The target was an HD-GYP domain-containing protein from unclassified Armatimonadota, possibly a single domain of it, with the sequence: MGMERTDRGELQRAYQQTIDALVTAAGQRDRTAEGHSLRVTRYSMAIGRALELAVVDLTNLKYAAGLHDIGKVAISRKILNKLGKLTNEEFAIMKQHSTMAIRILEKVDGLRGAVPLIKHHHERFDGKGYPDALAGSAIPLGSRIIAVAEAFDILTSDVPWRDALDQKSALEEMGACAGTQFDPQLVAAFRTALDGGFVER

The starting binder was a nanobody of 115 residues, numbered sequentially rather than by an antibody scheme: QVQLVESGGGLVQAGGSLRLSCAASGFISGDADMAWYRQAPGKEREWVAAIIGFDGSLKYADSVKGRFTISRDNAKNTVYLQMNSLKPEDTAVYYCYVLGSIDYWGQGTQVTVSA

Co-folded model of the target and the binder:
Amino acid sequence: MGMERTDRGELQRAYQQTIDALVTAAGQRDRTAEGHSLRVTRYSMAIGRALELAVVDLTNLKYAAGLHDIGKVAISRKILNKLGKLTNEEFAIMKQHSTMAIRILEKVDGLRGAVPLIKHHHERFDGKGYPDALAGSAIPLGSRIIAVAEAFDILTSDVPWRDALDQKSALEEMGACAGTQFDPQLVAAFRTALDGGFVER
Amino acid sequence: QVQLVESGGGLVQAGGSLRLSCAASGFISGDADMAWYRQAPGKEREWVAAIIGFDGSLKYADSVKGRFTISRDNAKNTVYLQMNSLKPEDTAVYYCYVLGSIDYWGQGTQVTVSA
């Protein structure tokens, strides 16, 4: 009696609002990050849909793509208090180590499945990445998807020292790294999705 | 995790030279752009020089062209900024920066150019 559907629904909405605040903070850290997380999410979802991933996997991919840069973000004490209390020592460690941010995400009910995807999105297909030097299909599929999506967004975004590449040129550069940095099948799937008009920037 | 540590800053007279170094601990992807930024007191941080990861091209802000040279030693995992013909306007904290799959910033090294 009492706490079931209504209170759980309110708690889940509160967790979702906290998730949205974290995504916003990660996407607004610097000028090159403006809109970055949203575009990486769109690109990742286009690949995931082209692969016909199950709903649970698409949900994990959506959250992981939106939060992939969370390790770079100094998360405010206000946000951390919504997720749980930290000692002053833990907060100091948090400011210095992105791994603490990831551990806090593991405690959030709706984000647990996304955390491995975030953890491994810097692995390289050839095994020369980090943190675990996973290679090929040992890298979680969602991590391999995010790596493709992120690289494409970086190449197609202006930075102070170079203009954005057009889509064709960006895909050519990424194709040169297929089999080394990127999963070749995912580069090909993304090209097909872009050519089909299923992805808007 | 990658950490960037800048060194080589200091006090120098106008017309002099300094060489900044940025040592990276950890792996930096060969396709990552690498750059130097600077921030003078009361001003926003601005880029100075960059190496484009995918083709190795070197880029410079107009204010430093012909005076500064960026280079990379992949064996030492180190980026350099050779600064020649220094001017008082070059006085700033200089930051190393890596753009790519992960954005990393160094902690900065002070360069002071006296008249």
């Amino acid at each position: 009696m009492g706490m079931e559907r209504t209170d759980r629904g309110e708690l889940q909405r509160a967790y979702q609002q906290t998730i949205d605040a974290l995504v916003t903070a990660a996407g607004q850290r610097d000028r090159t990050a403006e809109g970055h997380s949203l575009r990486v999410t769109r690109y990742s979802m286009a690949i995931g849909r082209a692969l016909e991933l199950a709903v649970v996997d698409l949900t994990n991919l959506k959250y992981a793509a939106g939060l992939h840069d969370i390790g770079k973000v100094a998360i405010s004490r206000k946000i951390l208090n919504k997720l749980g209390k930290l000692t002053n020592e833990e907060f100091a460690i948090m400011k210095q180590h992105s791994t603490m941010a990831i551990r806090i995400l593991e405690k959030v009910d709706g984000l647990r499945g996304a955390v491995p995807l975030i953890k491994h999105h810097h692995e390289r297909f050839d095994g020369k990445g980090y943190p675990d030097a996973l290679a090929g299909s040992a890298i979680p599929l969602g991590s391999r998807i995010i790596a493709v999506a992120e690289a494409f967004d970086i190449l197609t975004s202006d930075v102070p020292w170079r203009d954005a590449l057009d889509q064709k040129s960006a895909l050519e550069e990424m194709g040169a790294c297929a089999g080394t940095q990127f999963d070749p099948q995912l580069v090909a799937a993304f090209r097909t999705a872009l050519d089909g008009g299923f992805v808007e920037r | 995790q990658v950490q960037l540590v800048e060194s080589g800053g200091g006090l120098v007279q106008a017309g002099g030279s300094l060489r900044l170094s940025c040592a990276a601990s950890g792996f930096i992807s060969g396709d990552a752009d690498m750059a130097w930024y600077r921030q003078a007191p009361g001003k926003e941080r601005e880029w100075v020089a960059a190496i484009i990861g995918f083709d190795g091209s070197l880029k410079y802000a107009d204010s430093v062209k012909g005076r500064f040279t960026i280079s990379r030693d992949n064996a030492k995992n180190t980026v350099y900024l050779q600064m020649n013909s220094l001017k008082p306007e070059d006085t700033a904290v200089y930051y190393c920066y890596v753009l790519g799959s992960i954005d990393y910033w160094g902690q900065g090294t002070q360069v002071t150019v006296s008249a």

The site combined helical residues of the target, including Lys72, Glu150, Ile154, Glu173 and Cys177, with loops bearing His122, Tyr130, Trp161, Arg162 and Gln181. The nanobody's CDR3 lay against Lys72, His122, Tyr130 and Ile154, while side chains from its framework and all three CDRs gathered around Trp161. All structures were computed, and each effect came from comparing predicted interfaces, not from measurement. Every candidate was built on the best design so far, called the parent, and judged against it.

The first candidate, with alanine in place of Ser101 in the binder's CDR3, was predicted to impair binding severely. The serine had only grazed the target's Asp69, Lys72, His122, Glu150, Ile154 and Gln181, yet without its hydroxyl no reliable complex emerged. These largely polar surroundings may have called for a hydrogen-bonding group, although such faint contacts hardly explained so large a loss.

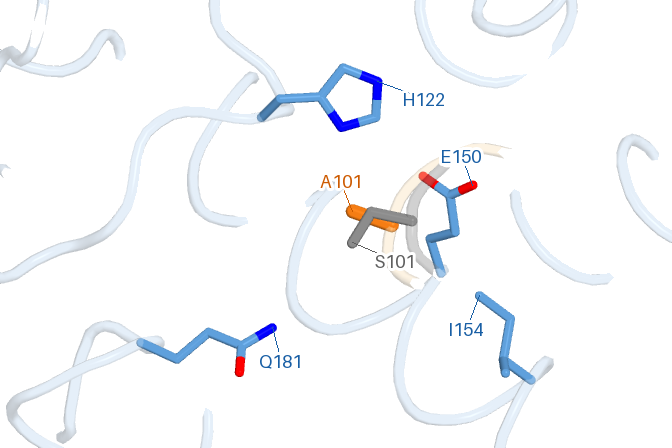
Alanine in place of Ser101 near the target's His122, Glu150, Ile154 and Gln181, with the old side chain gray, the new one orange and target residues blue. The close-ups each come from a single predicted structure, whose polar contacts are dashed; a bond that most other predictions lack is treated as absent in the text.

Threonine in place of Ser101 was also predicted to impair binding, though less drastically. It retained a hydroxyl but added a methyl branch next to the backbone, and the nanobody could not be placed with confidence. Shape, as well as polarity, seemed to matter here.

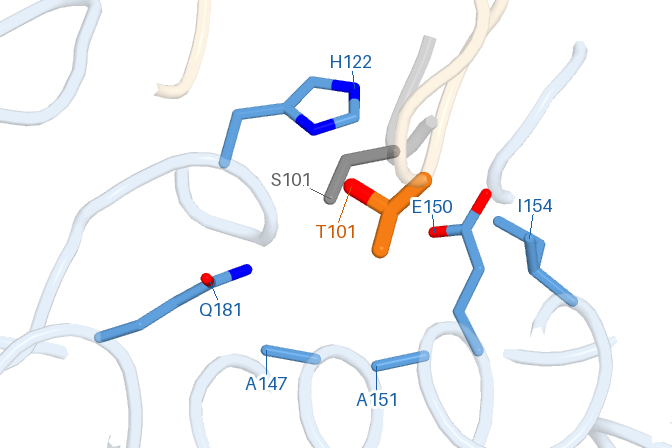
Threonine in place of Ser101, laid onto the parent's pose among the target's His122, Ala147, Glu150 and Gln181.

In CDR1, tyrosine in place of Asp33 was expected to impair binding greatly. The aspartate had packed against and hydrogen-bonded to the target's Trp161 while forming a salt bridge with Arg162. A bulky neutral ring could not supply that charge pairing, which may explain why no dependable pose remained.

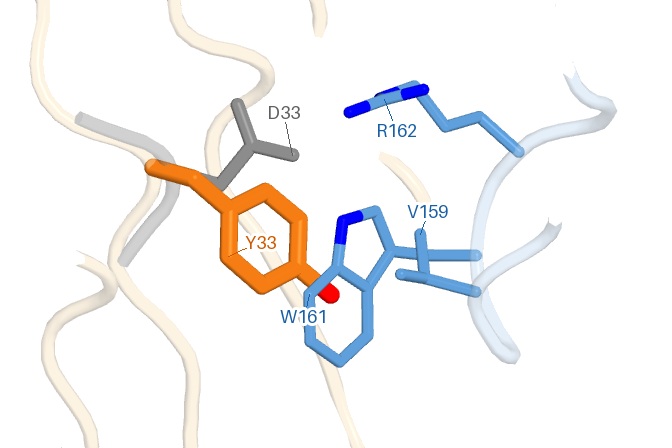
Tyrosine in place of Asp33, superimposed on the parent's pose beside the target's Val159, Trp161 and Arg162.

Leucine in place of Ile102 in CDR3 was predicted to impair binding. Isoleucine had rested against the target's Lys72, His122 and Tyr130, whereas its isomer left the binding mode uncertain. Moving the branch point perhaps spoiled the fit while offering these polar groups nothing new.

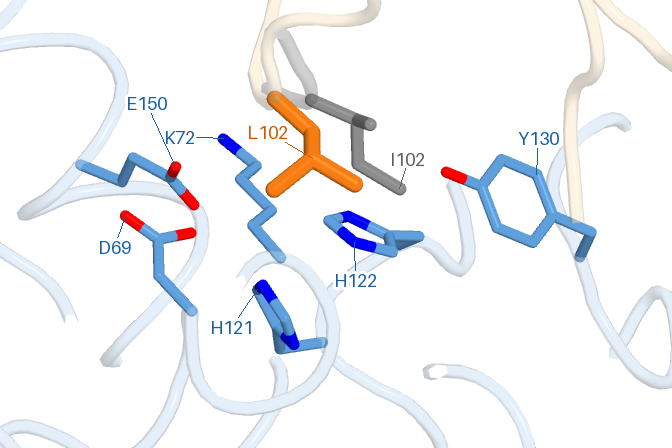
Leucine in place of Ile102, with the target's Lys72, His122 and Tyr130.

With lysine in place of Asp31 in CDR1, binding was predicted to improve. The aspartate's hydrogen bond to the target's Gln181 gave way to packing against Cys177, and elsewhere the binder's Phe54 lost touch with Leu155. Lysine's long aliphatic stem plausibly suited the cysteine, and a positive charge may have sat more comfortably near the target's Glu173, though no salt bridge appeared. This candidate became the parent.

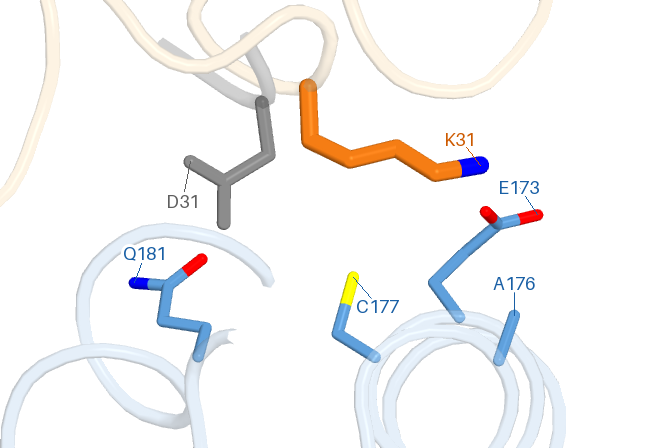
Lysine in place of Asp31, near the target's Glu173, Cys177 and Gln181.

A large predicted impairment followed from tryptophan in place of Lys59 in CDR2. The flexible lysine had been among the side chains lying against the target's Trp161. A rigid indole probably overcrowded that cluster, but the model offered no trustworthy structure in which to check.

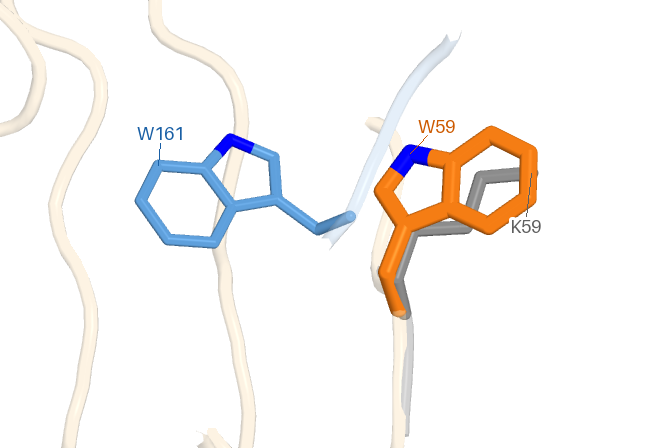
Tryptophan in place of Lys59, laid onto the parent's pose next to the target's Trp161.

Arginine in place of Tyr104, at the end of CDR3, was predicted to impair binding. The tyrosine had hydrogen-bonded to the target's Tyr130, but arginine merely brushed Ser98 and Thr99. The nanobody also shifted, bringing its Asp103 close to the like charge of the target's Asp69. Both the lost bond and this repulsion could have contributed.

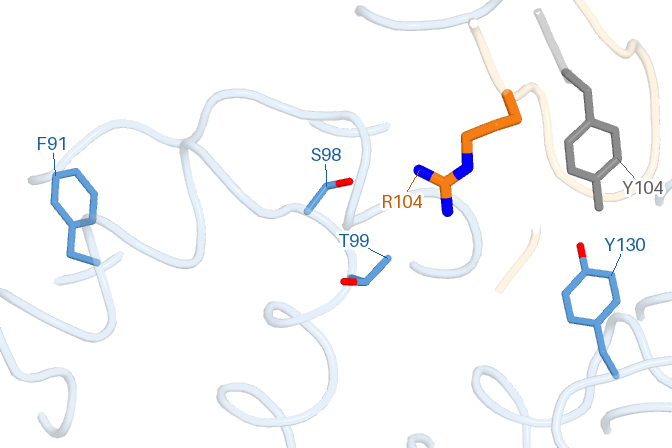
Arginine in place of Tyr104, with the target's Ser98, Thr99 and Tyr130.

Glutamine in place of Asp33 was computed to impair binding sharply. No credible complex replaced the one in which aspartate had engaged the target's Trp161 and Arg162. Glutamine could still form hydrogen bonds but, like tyrosine, was longer and uncharged, suggesting that this position depended on a short acidic side chain.

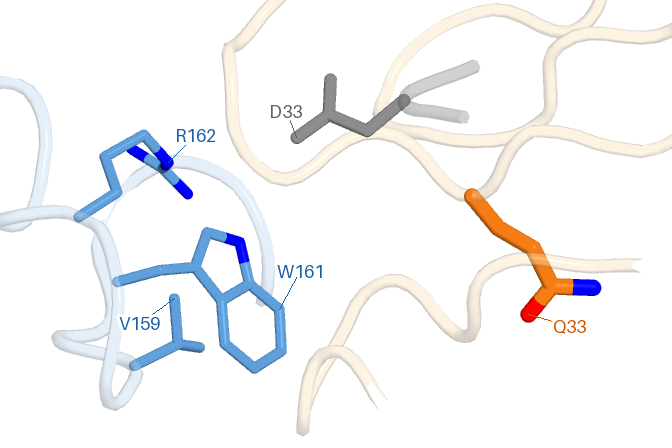
Glutamine in place of Asp33, beside the target's Val159, Trp161 and Arg162.

In CDR2, lysine in place of Phe54 was predicted to impair binding heavily. The ring had lain against the target's Arg162, Leu165 and Glu173, and without it the pose was unresolved. Although lysine might have paired with the glutamate, it lacked a broad packing face and would have brought positive charge near the arginine.

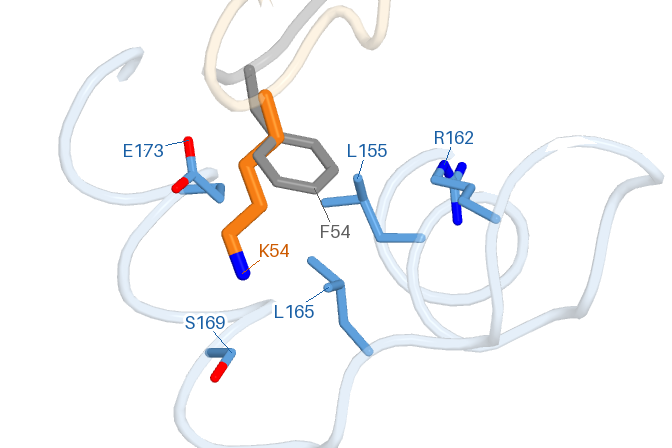
Lysine in place of Phe54, overlaid on the parent's pose with the target's Arg162, Leu165 and Glu173.

The next candidate combined leucine in place of Ile102 with asparagine in place of Asp103, and was predicted to impair binding. In this parent, isoleucine touched the target's His122 and the aspartate had no lasting partner. After the swaps the nanobody moved, leucine leaned on Tyr130 instead, and asparagine only skimmed Lys72. Leucine alone had already fared poorly in the starting design, so the cost of neutralizing position 103 remained unknown.

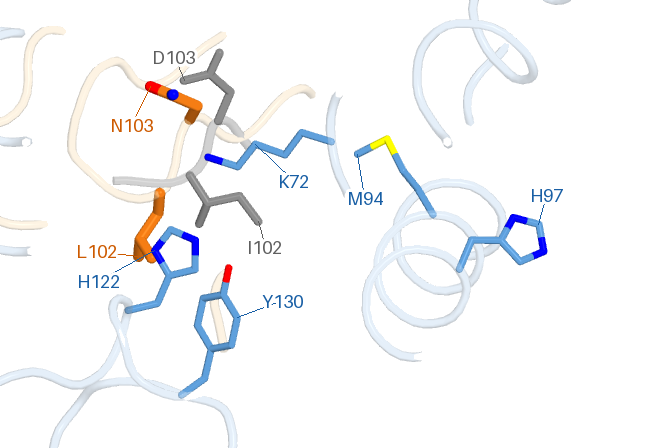
Leucine in place of Ile102 and asparagine in place of Asp103, near the target's Lys72, His122 and Tyr130.

Binding was expected to be badly impaired by arginine in place of Ser101. The serine made no persistent target contact in this parent, and the variant yielded no convincing pose, so lost contacts could not account for the result. The long, charged side chain may simply have exceeded the available space.

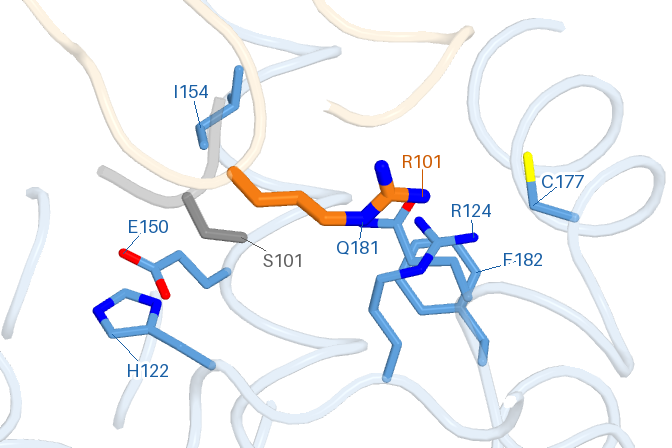
Arginine in place of Ser101, laid onto the parent's pose among the target's His122, Glu150, Ile154, Gln181 and Phe182.

Aspartate in place of Ile102 was predicted to improve binding. It preserved the packing against the target's His122 and added a hydrogen bond to Tyr130. Its neighbors in CDR3 also gained, with Ser101 settling against Glu150 and Tyr104 against Tyr130. A compact carboxylate apparently suited this polar patch near the target's Lys72 better than either hydrocarbon side chain had. The swap joined Lys31 in the new parent.

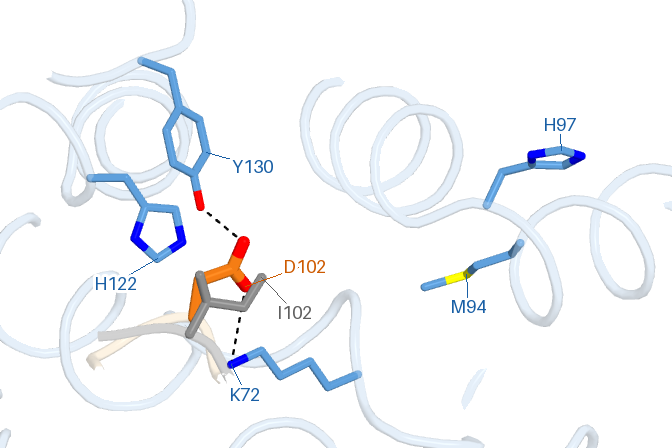
Aspartate in place of Ile102, with the target's Lys72, His122 and Tyr130.

Reversing that charge, with arginine in place of Asp102, was predicted to impair binding severely. Arginine gave up the bond to the target's Tyr130, but hydrogen-bonded to His122 and the backbone of His121, still packed on His122, and formed a salt bridge with Glu150. These gains came with a displaced nanobody: its Asp103 approached the like-charged Glu150, Phe27 left the target's Lys128, and Ile52 and Phe54 both left Arg162. Good local contacts had seemingly been bought at the expense of the wider interface.

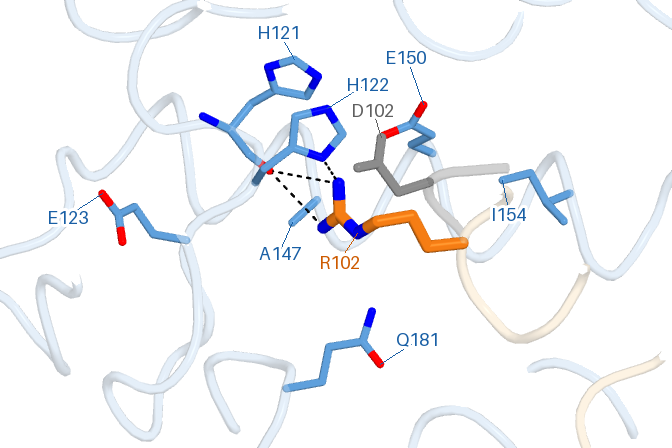
Arginine in place of Asp102, with the parent laid onto the new pose near the target's His121, His122 and Glu150.

Two swaps in CDR2, methionine in place of Ala50 and histidine in place of Phe54, were together computed to impair binding greatly. Alanine had fitted against the target's Trp161 and phenylalanine against Arg162, Leu165 and Glu173, and the variant could not be positioned reliably. Methionine may have crowded the tryptophan, or the smaller, more polar histidine may have packed poorly, but the two effects could not be separated.

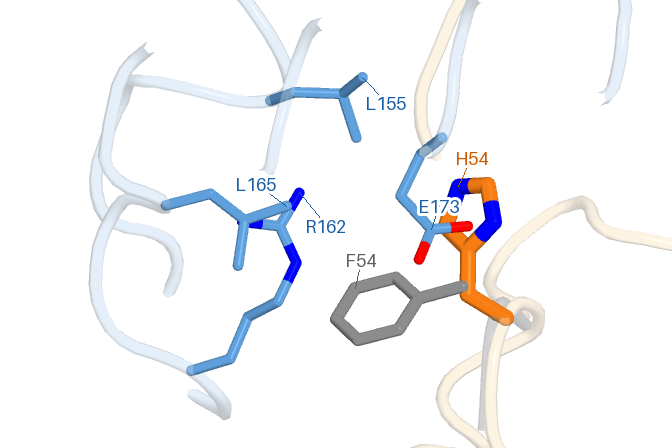
Histidine in place of Phe54, superimposed on the parent's pose with the target's Arg162, Leu165 and Glu173.

Tyrosine in place of Phe54, together with asparagine in place of Ser101, was predicted to improve binding. Tyrosine kept the ring's contacts with the target's Arg162, Leu165 and Glu173. In this parent, serine had hydrogen-bonded to His122, bonded through its backbone to Lys72, and touched Glu150. Asparagine instead hydrogen-bonded to Gln181 and the backbone of Ala147 and Ala151, also packing against Ala151, while the binder's Leu99 lost contact with Val159. A small amide, unbranched next to the backbone, could plausibly reach partners unavailable to alanine or threonine without arginine's bulk. Neither swap was tested alone, however, so the credit belonged to the pair, and both were carried forward.

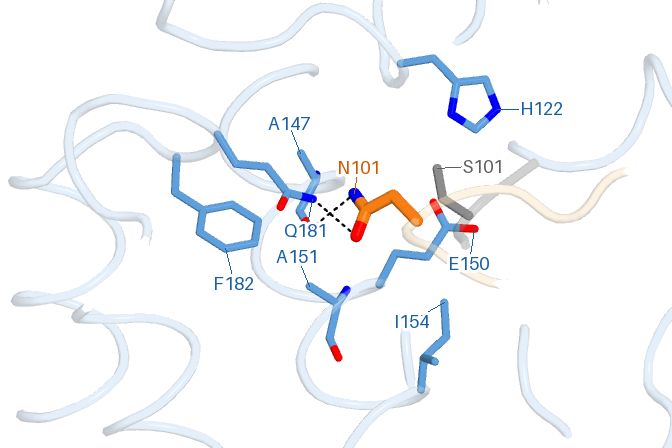
Asparagine in place of Ser101, among the target's Ala147, Ala151 and Gln181.

Glutamate in place of Asp103 left predicted binding essentially unchanged. By then the aspartate formed salt bridges with the target's Arg29 and Lys72, and a backbone hydrogen bond to Lys72. The longer glutamate retained only the bridge to Arg29, suggesting some latitude in how an acid met this basic patch. The parent was retained.

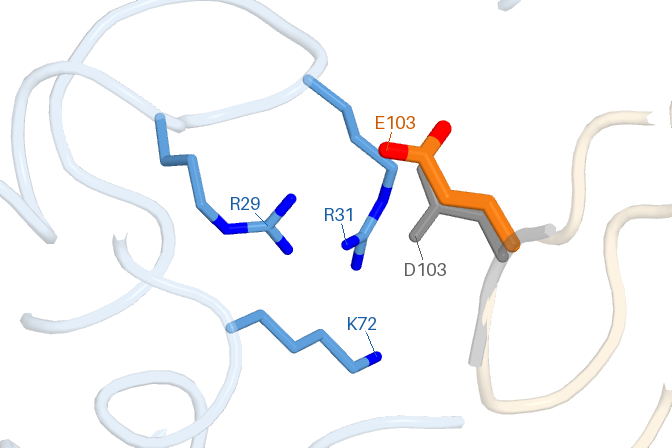
Glutamate in place of Asp103, near the target's Arg29, Arg31 and Lys72.

Proline in place of Ala35 in CDR1 made no appreciable difference to predicted binding. Both small residues packed against the target's Trp161. The binder's Ile52 gained contact with that tryptophan as Lys59 lost it, Trp47 hydrogen-bonded to the backbone of the target's Pro160, and the backbone of Asn101 bonded to the target's Arg31. These rearrangements brought no net advantage, and the swap was not kept.

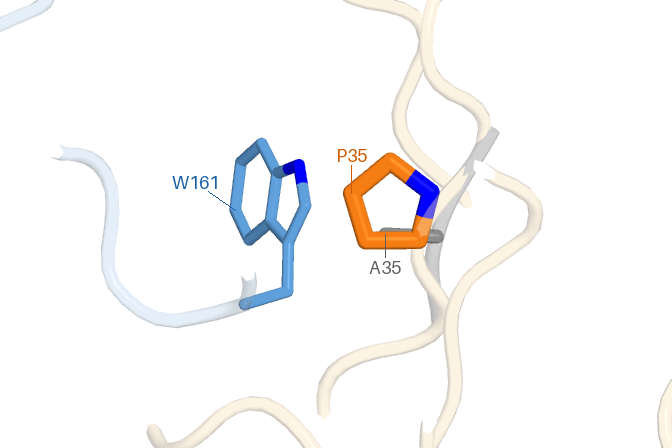
Proline in place of Ala35, against the target's Trp161.

The best design overall therefore carried lysine in place of Asp31, tyrosine in place of Phe54, asparagine in place of Ser101 and aspartate in place of Ile102. Its interface was modelled with confidence, and it was predicted to bind far better than the starting nanobody. Its sequence was: QVQLVESGGGLVQAGGSLRLSCAASGFISGKADMAWYRQAPGKEREWVAAIIGYDGSLKYADSVKGRFTISRDNAKNTVYLQMNSLKPEDTAVYYCYVLGNDDYWGQGTQVTVSA

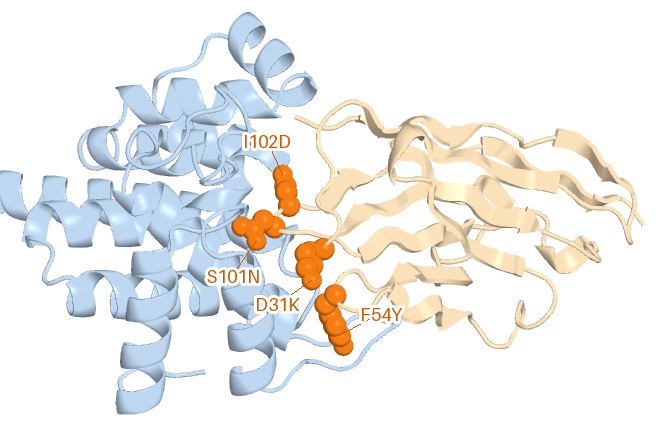
The whole final complex, with the target pale blue, the binder pale orange and side chains differing from the start as orange spheres.

Taken together, the predictions favored a binder that enclosed the target's Trp161, with aromatic residues at 37, 47 and 97, small ones at 35 and 50, and a flexible lysine at 59. Beside this cluster they favored a short acid at 33 to pair with Arg162, a phenylalanine or tyrosine ring at 54 against Arg162, Leu165 and Glu173, and lysine over aspartate at 31, next to Cys177.

In CDR3, the models preferred a small hydrogen-bonding side chain at 101, with asparagine accompanying Tyr54 in the best design. They favored aspartate at 102, which finally engaged the target's Lys72, His122 and Tyr130, accepted either acid at 103 facing Arg29, and kept tyrosine at 104 against Tyr130. They disfavored larger neutral residues at 33, lysine at 54, tryptophan at 59, the pairing of Met50 with His54, alanine or threonine at 101, leucine at 102, and arginine at 101, 102 or 104.